# Redesigning a nanobody against a Bradyrhizobium response regulator

The target is a response regulator from Bradyrhizobium.

Target sequence, possibly one domain of the protein: MSGAVRVLVVEDEALICTSIEDAVVKSGFEACSVDSGEAALSTFLDGREGCRALLTEVNLGDGISGWGLARQIREITPNFPVVYMTSASAPD

Starting nanobody, numbered sequentially like the target: QVQLVESGGALVQPGGSLRLSCAASGFTFGSAAVRWYRQAPGKEREWVAGMIISISLTSYEDSVKGRFTISRDDARNTVYLQMNSLKPEDTAVYYCNVLRGEEYWGQGTQVTVSS

All structures and binding outcomes here are computational estimates, and none has been measured.

1. The first variant changes the nanobody's Ser31 to Gly, Leu57 to Phe and Glu102 to Arg. Ser31 in CDR1 rests against target Glu75, Leu57 in CDR2 meets target Leu41, and Glu102 in CDR3 has no lasting contact. Predicted affinity is about the same, so the starting sequence remains the working design. Phe57 spreads over target Glu38, Leu41 and Leu45, while Gly31 only grazes the surface and Arg102 finds no partner. Gains and losses may cancel.

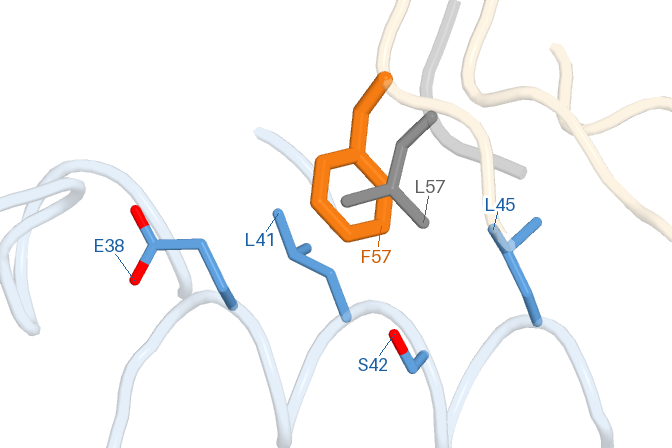
Leu57 to Phe, with the old side chain in gray, the new one in orange, and target Glu38, Leu41, Ser42 and Leu45 in blue. Each close-up shows one of several predicted models, with close polar atoms joined by dashes; the text follows the consensus of the predictions, so the two can differ.

2. Next come Ser31 to Ala and, in CDR2, Ser54 to Val and Ser59 to Asn. Ser31 touches target Glu75, Ser54 hydrogen-bonds to target Gln72, and Ser59 sits against target Ser42. Predicted affinity falls sharply, and the variant is discarded. No reliable binding geometry emerges, though valine's lack of a hydroxyl for hydrogen bonding may contribute.

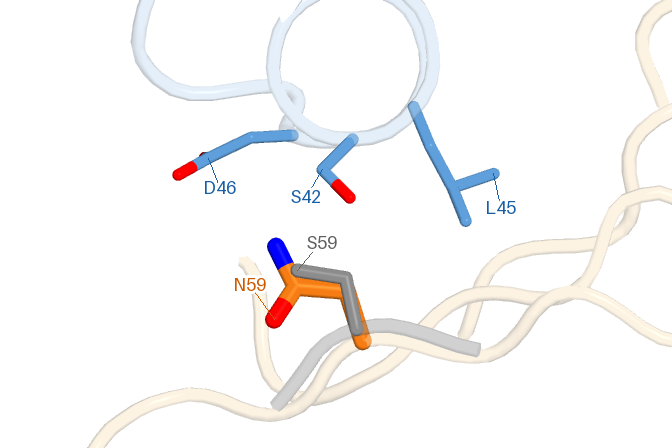
Ser59 to Asn, beside target Ser42, Leu45 and Asp46.

3. This variant combines Thr58 to Gln, Ser59 to Trp and Arg100 to Tyr. Ser59 contacts target Ser42, which Thr58 only brushes, and Arg100 in CDR3 skims target Ile76. Predicted binding is much weaker, and nothing is kept. The nanobody's placement becomes uncertain, perhaps because tryptophan is too bulky for a serine's space.

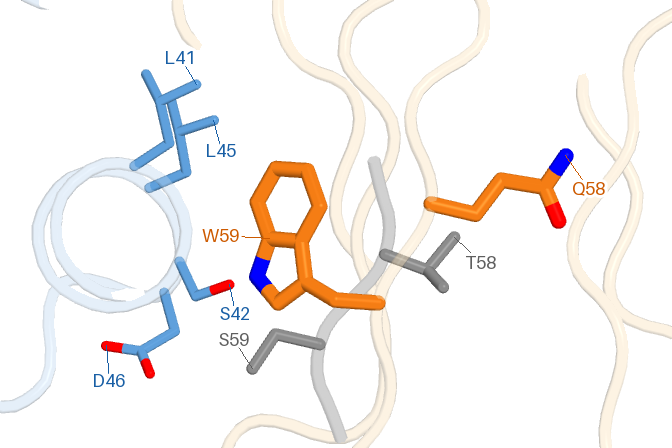
Ser59 to Trp and Thr58 to Gln, near target Leu41, Ser42, Leu45 and Asp46.

4. The changes are Ala32 to Trp in CDR1, with Leu99 to Phe and Arg100 to Phe in CDR3. Leu99 lies against target Phe44 and Ile76, and the other two just reach that isoleucine. The variant heavily underperforms in silico and is dropped. Its contacts cannot be assigned, but three new aromatic side chains could crowd this patch.

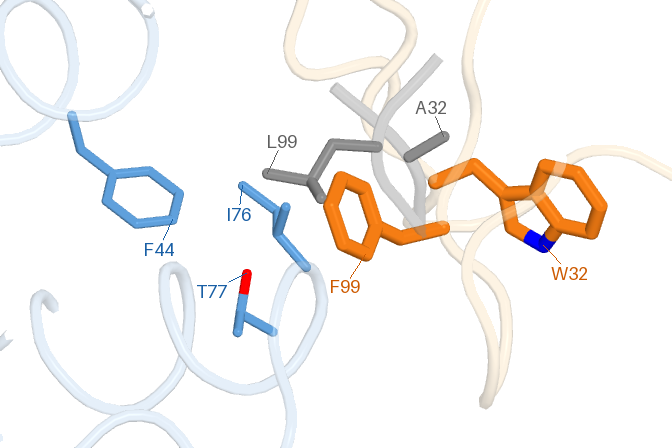
Leu99 to Phe and Ala32 to Trp, with target Phe44, Ile76 and Thr77.

5. Ser31 to Asp, Thr58 to Lys and Leu99 to Met alter, respectively, a contact with target Glu75, a light touch on target Ser42, and packing against target Phe44 and Ile76. Computed binding holds roughly level, and the working design stands. Asp31 puts a negative charge beside target Glu75, Lys58 has no steady partner, and Met99 keeps only target Ile76. New hydrogen bonds from the nanobody's Arg35 to the backbone of target Phe44 and Leu45 may offset the repulsion and lost packing.

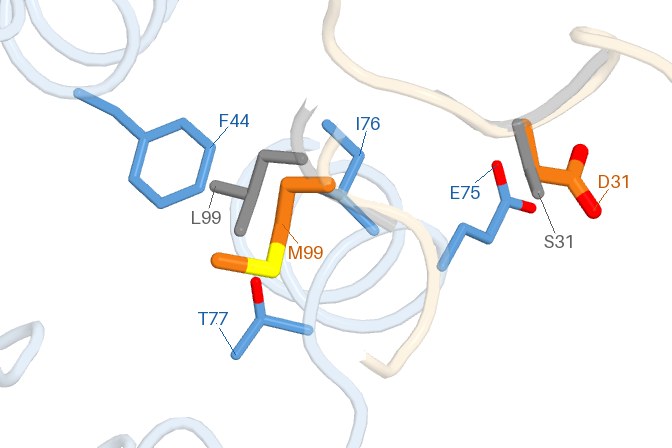
Leu99 to Met and Ser31 to Asp, with target Phe44, Glu75, Ile76 and Thr77.

6. Ser31 to Gly and Leu57 to Phe return, now with Ala32 to Ser. Ser31 meets target Glu75, Leu57 meets target Leu41, and Ala32 grazes target Ile76. Predicted affinity rises, and this becomes the working design. Phe57 covers target Glu38, Leu41, Ser42 and Leu45, while Gly31 and Ser32 make only faint contact. Ser54 gains a hydrogen bond to target Glu75, Ser59 gains one to target Ser42, and Arg35 replaces framework Trp47 in bonding to the backbone of target Leu45. A broad ring plausibly suits this helix face, but variant 1 also has it, so the credit belongs to the combination.

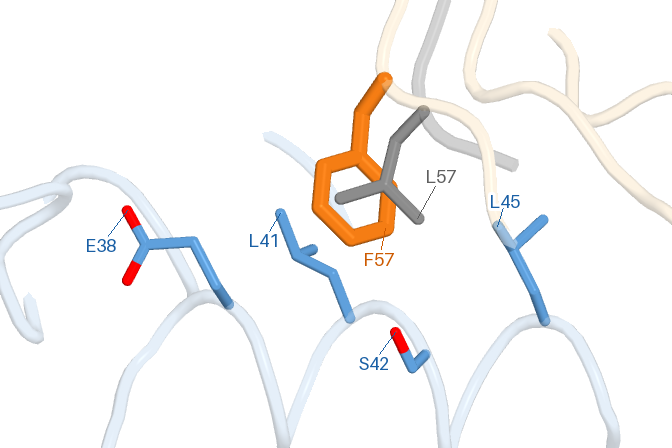
Leu57 to Phe, against target Glu38, Leu41, Ser42 and Leu45.

7. Ser32 to Tyr is joined by Met51 to Leu and Ile52 to Tyr in CDR2. Ile52 nestles among target Leu41, Leu45 and Ile76, whereas Ser32 only skims target Ile76 and Met51 target Leu45. Computed binding goes down steeply, and the changes are set aside. There is no dependable model of the complex, but tyrosine may overfill the hydrophobic space around position 52.

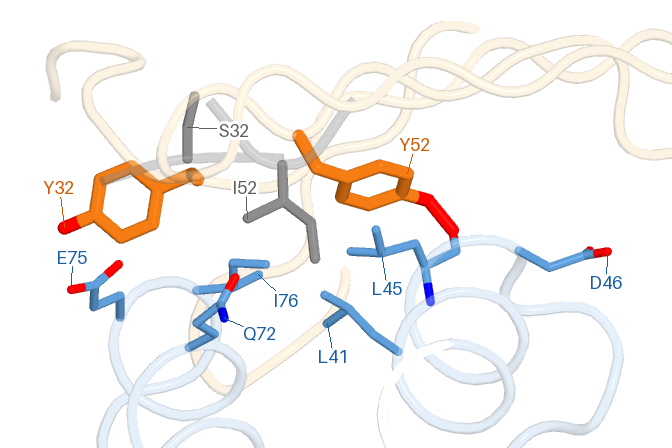
Ile52 to Tyr and Ser32 to Tyr, with target residues including Leu41, Leu45, Gln72 and Ile76.

8. This variant carries Gly31 to Arg, Ser32 to Phe and Leu99 to Ile. Gly31 brushes target Glu75 and Ile76, Ser32 brushes the latter, and Leu99 presses on target Phe44 and Ile76. Predicted affinity decreases greatly, so none is retained. Arg31 and Phe32 stay marginal despite their size, with no salt bridge to target Glu75. Ile99 loses target Phe44, which may contribute, but variant 5 tolerates that loss, so the contacts leave the size of the drop unexplained.

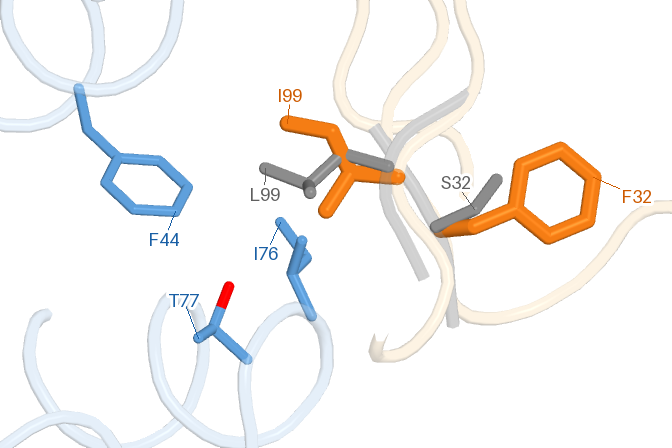
Leu99 to Ile and Ser32 to Phe, near target Phe44, Ile76 and Thr77.

9. A single change, Ile52 to Val, shortens the side chain touching target Leu41, Leu45 and Ile76. Predicted binding is stronger, and Val52 enters the working design. It keeps target Leu45 and Ile76 and trades target Leu41 for Gln72. Valine is still branched and hydrophobic but one carbon smaller, which probably lets CDR2 settle more comfortably against the target's helices.

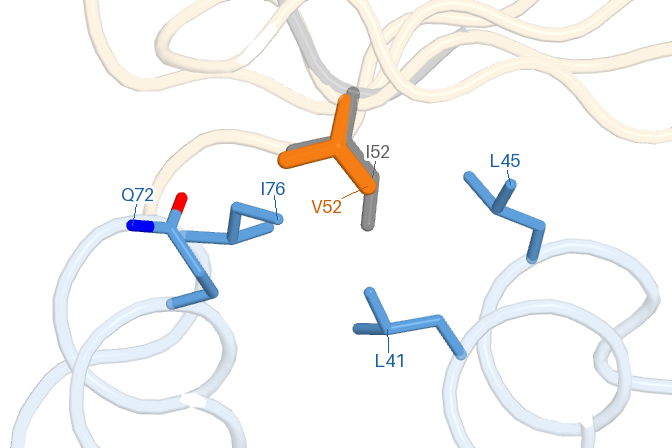
Ile52 to Val, among target Leu41, Leu45, Gln72 and Ile76.

10. Next are Ser32 to Leu, Arg35 to Ile and Gly101 to Met. Ser32 grazes target Ile76, and Gly101 in CDR3 forms a backbone-to-backbone hydrogen bond with it. Arg35 in CDR1 leans on target Leu45 and bonds to its backbone. Predicted affinity falls a long way, and the variant is dropped. No clear bound arrangement is found. Isoleucine cannot supply arginine's side-chain hydrogen bond, and replacing the flexible glycine may distort CDR3.

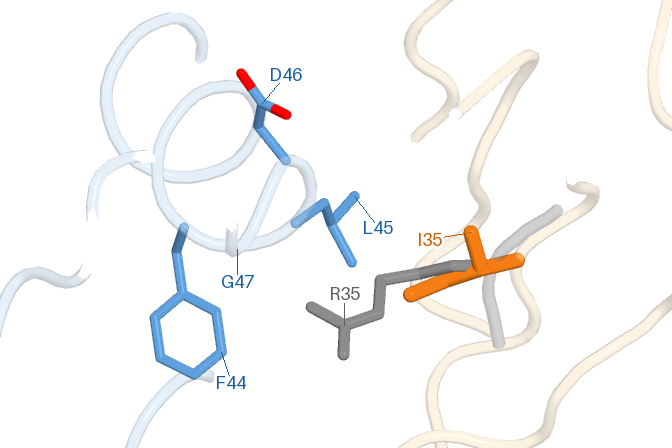
Arg35 to Ile, beside target Phe44, Leu45, Asp46 and Gly47.

11. Ser56 to Gly alters a CDR2 residue with no consistent target contact. Predicted binding is essentially unchanged, and the working design keeps serine. Glycine finds no partner either, suggesting that this side chain matters little.

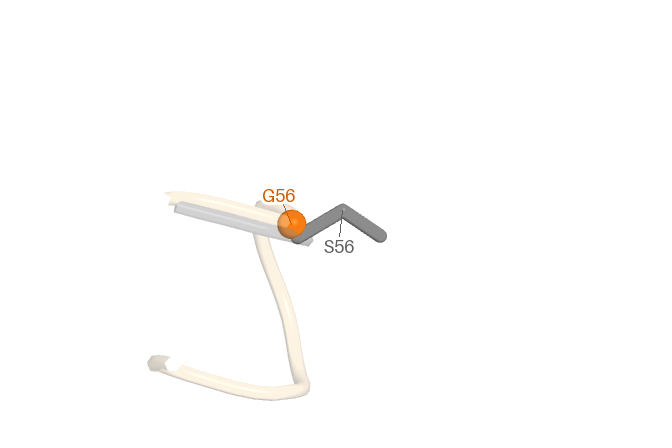
Ser56 to Gly, with no target residue close enough to draw.

12. Ser32 to Gln, Arg35 to Tyr and Ser59 to Asn come together. Ser32 skims target Ile76, while Arg35 and Ser59 hydrogen-bond to the target's Leu45 backbone and Ser42, respectively. The variant underperforms by a wide margin in silico and is not kept. Its docking is uncertain, but disturbing two polar contacts at once is a plausible cause.

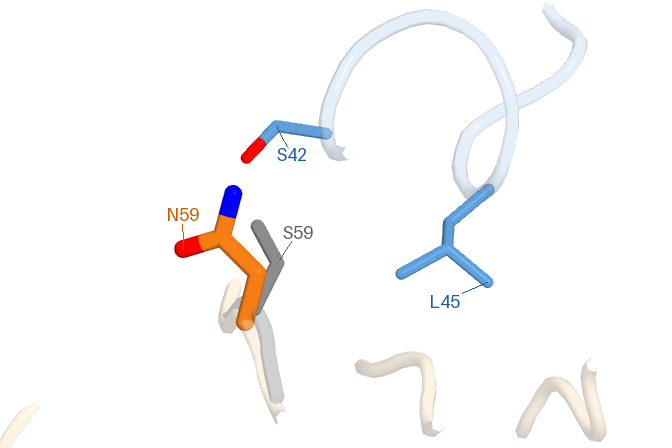
Ser59 to Asn, laid onto the working design's pose near target Ser42 and Leu45.

13. Here the changes are Gly31 to Pro, Ser54 to Arg and Leu99 to Phe. Gly31 lightly touches target Glu75 and Ile76, Ser54 hydrogen-bonds to target Gln72 and Glu75, and Leu99 contacts target Phe44 and Ile76. Predicted affinity decreases, leaving the working design in place. Pro31 stays peripheral, Phe99 adds target Thr77, and Arg54 makes neither of serine's bonds. Arg35 gains a bond to the backbone of target Phe44 but stops packing against target Leu45. The losses may outweigh the added contacts.

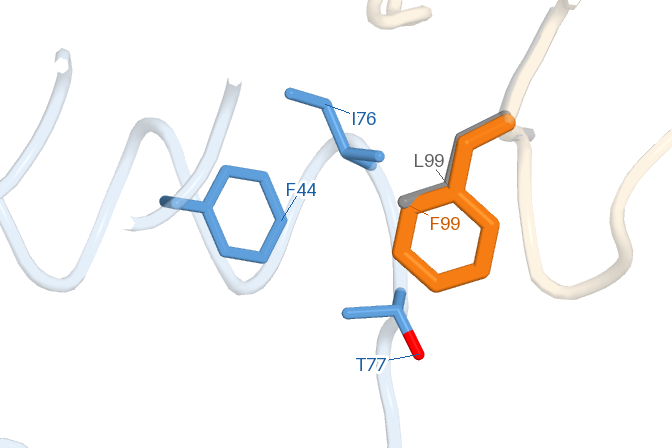
Leu99 to Phe, against target Phe44, Ile76 and Thr77.

14. This variant pairs Gly31 to Asn with two CDR2 changes, Gly50 to Ile and Ile55 to Met. Gly31 brushes target Glu75 and Ile76, Gly50 just reaches target Leu45, and Ile55 rests on target Gln72. Computed binding goes down sharply, and all three are discarded. With no trustworthy geometry, one guess is that position 50 lacks room for isoleucine.

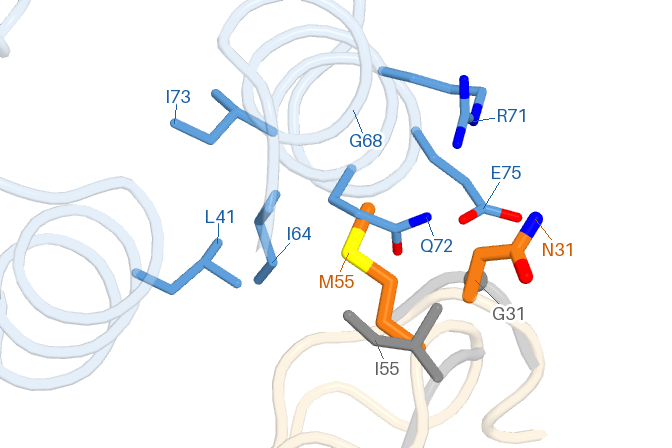
Ile55 to Met and Gly31 to Asn, laid onto the working design's pose, with target residues including Leu41, Ile64, Gln72 and Glu75.

15. Gly31 to Phe, Arg35 to Asp and Ser54 to Ile follow. Gly31 grazes target Glu75 and Ile76, Arg35 bonds to the backbone of target Leu45, and Ser54 bonds to target Gln72 and Glu75. Predicted binding is far weaker, and nothing carries forward. The complex is poorly defined, possibly because neither aspartate nor isoleucine can donate the hydrogen bonds of the side chains they replace.

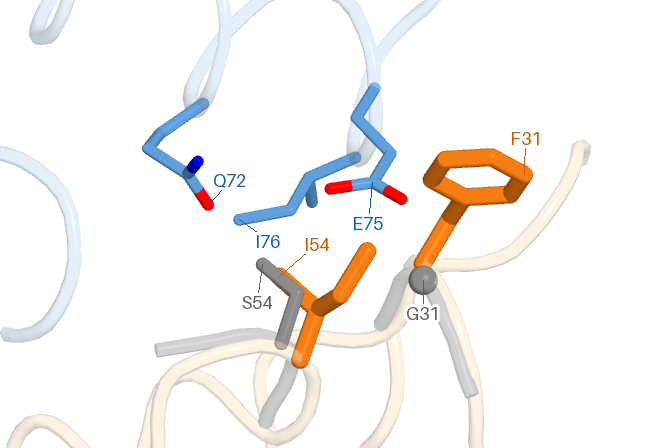
Ser54 to Ile and Gly31 to Phe, laid onto the working design's pose by target Gln72, Glu75 and Ile76.

16. Met51 to Leu, Ile55 to Thr and Ser56 to Gly all lie in CDR2. Met51 skims target Leu45, Ile55 rests on target Gln72, and Ser56 has no regular partner. Predicted affinity increases, and all three join the working design. Thr55 still touches target Gln72 and takes over the hydrogen bond to it from Ser54. Val52 now reaches target Leu41 and Phe57 reaches target Ile64, while Leu51 and Gly56 add no contacts. Threonine's hydroxyl suits a glutamine partner and may drive the gain, although only Gly56 has been tried alone, with little effect.

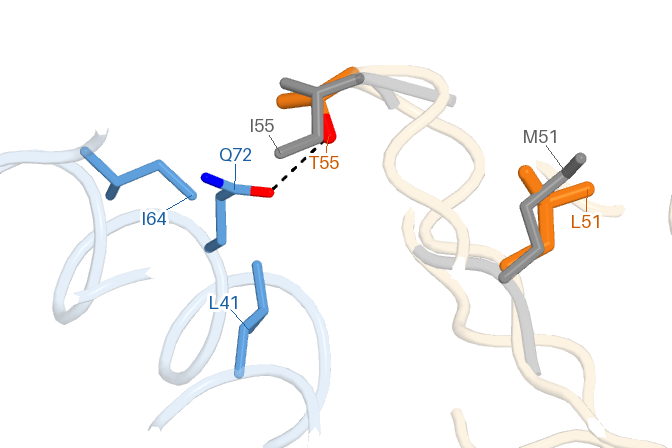
Ile55 to Thr and Met51 to Leu, with target Leu41, Ile64 and Gln72.

17. The next set is Ala33 to Leu, Arg35 to Gln and Ser59 to Gly. Ala33 in CDR1 sits against target Ile76, Arg35 bonds to the backbone of target Leu45, and Ser59 bonds to target Ser42. Predicted affinity falls steeply, and the set is rejected. No convincing placement emerges. Leucine may be too large, glutamine may be too short, and glycine has no hydroxyl to offer.

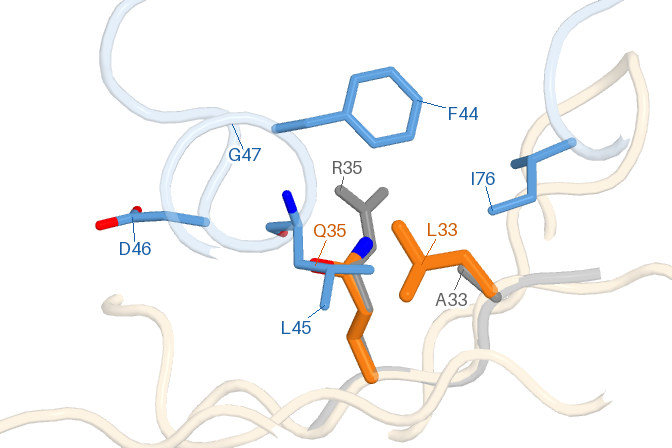
Ala33 to Leu and Arg35 to Gln, laid onto the working design's pose near target Phe44, Leu45, Asp46, Gly47 and Ile76.

18. Arg35 to Tyr, Gly50 to Asp and Ser59 to Arg are tried together. Arg35 holds target Leu45, which Gly50 merely brushes, and Ser59 bonds to target Ser42. In silico, the variant greatly underperforms and is dropped. Its contacts are uncertain, but placing aspartate's charge beside the target's hydrophobic Leu45 could be costly, as could disrupting the hydrogen bonds.

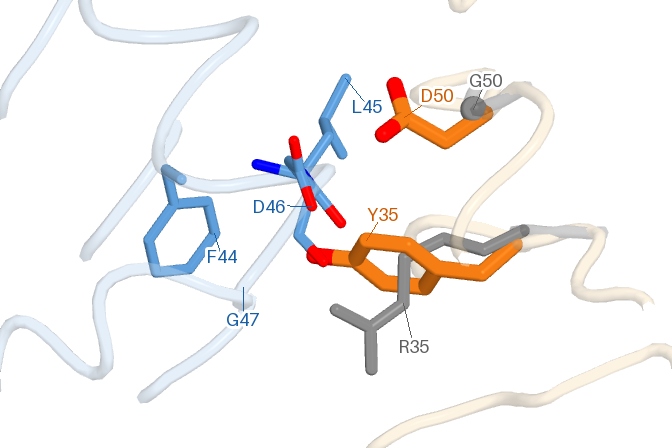
Arg35 to Tyr and Gly50 to Asp, laid onto the working design's pose beside target Phe44, Leu45, Asp46 and Gly47.

19. This variant combines Arg35 to Phe, Thr55 to Leu and Leu99 to Phe. Arg35 bonds to the backbone of target Leu45, Thr55 bonds to target Gln72, and Leu99 lies on target Phe44 and Ile76. Predicted binding is much weaker, so the working design stands. The nanobody cannot be placed reliably, perhaps because two hydrogen-bonding side chains have become purely hydrophobic.

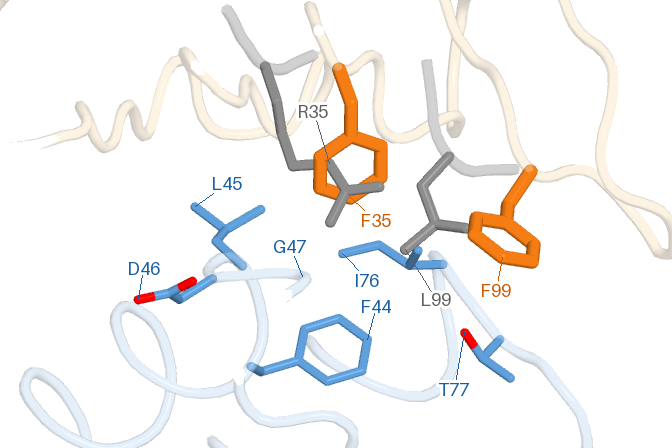
Arg35 to Phe and Leu99 to Phe, with target residues including Phe44, Leu45, Asp46 and Ile76.

The best design is variant 16, whose predicted binding is far stronger than the starting nanobody's and whose interface is modelled with confidence. It carries Ser31 to Gly, Ala32 to Ser, Met51 to Leu, Ile52 to Val, Ile55 to Thr, Ser56 to Gly and Leu57 to Phe.

Final sequence: QVQLVESGGALVQPGGSLRLSCAASGFTFGGSAVRWYRQAPGKEREWVAGLVISTGFTSYEDSVKGRFTISRDDARNTVYLQMNSLKPEDTAVYYCNVLRGEEYWGQGTQVTVSS

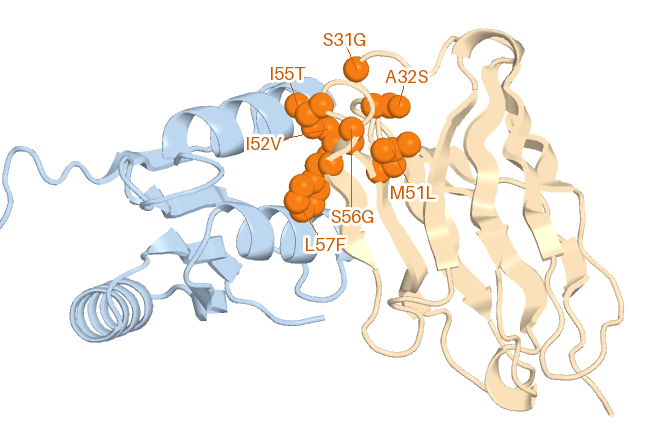
The final complex, with the target in pale blue, the nanobody in pale orange, and side chains that differ from the start as orange spheres.

Against this target, the predictions favor closely sized hydrophobic side chains over its Leu41, Phe44, Leu45 and Ile76. On the nanobody, that means a small Ala33, valine in preference to isoleucine at 52, a broad Phe57 and Leu99, supported by framework Trp47.

Around that core, they favor hydrogen bonds. The short hydroxyl side chains of Ser54, Thr55 and Ser59 meet target Glu75, Gln72 and Ser42, respectively. Arg35, framework Tyr37 and the backbone of Gly101 hold the target's backbone at Leu45, Asp46 and Ile76.

The predictions argue against replacing the nanobody's Arg35, Ser54 or Ser59, and against bulky residues at its positions 32, 33, 50 and 52. Every variant with such a change has weaker predicted binding, although those changes always come in groups, so individual blame is uncertain. The favored binder keeps these positions compact and preserves its hydrogen bonds, with room for an added aromatic ring at 57.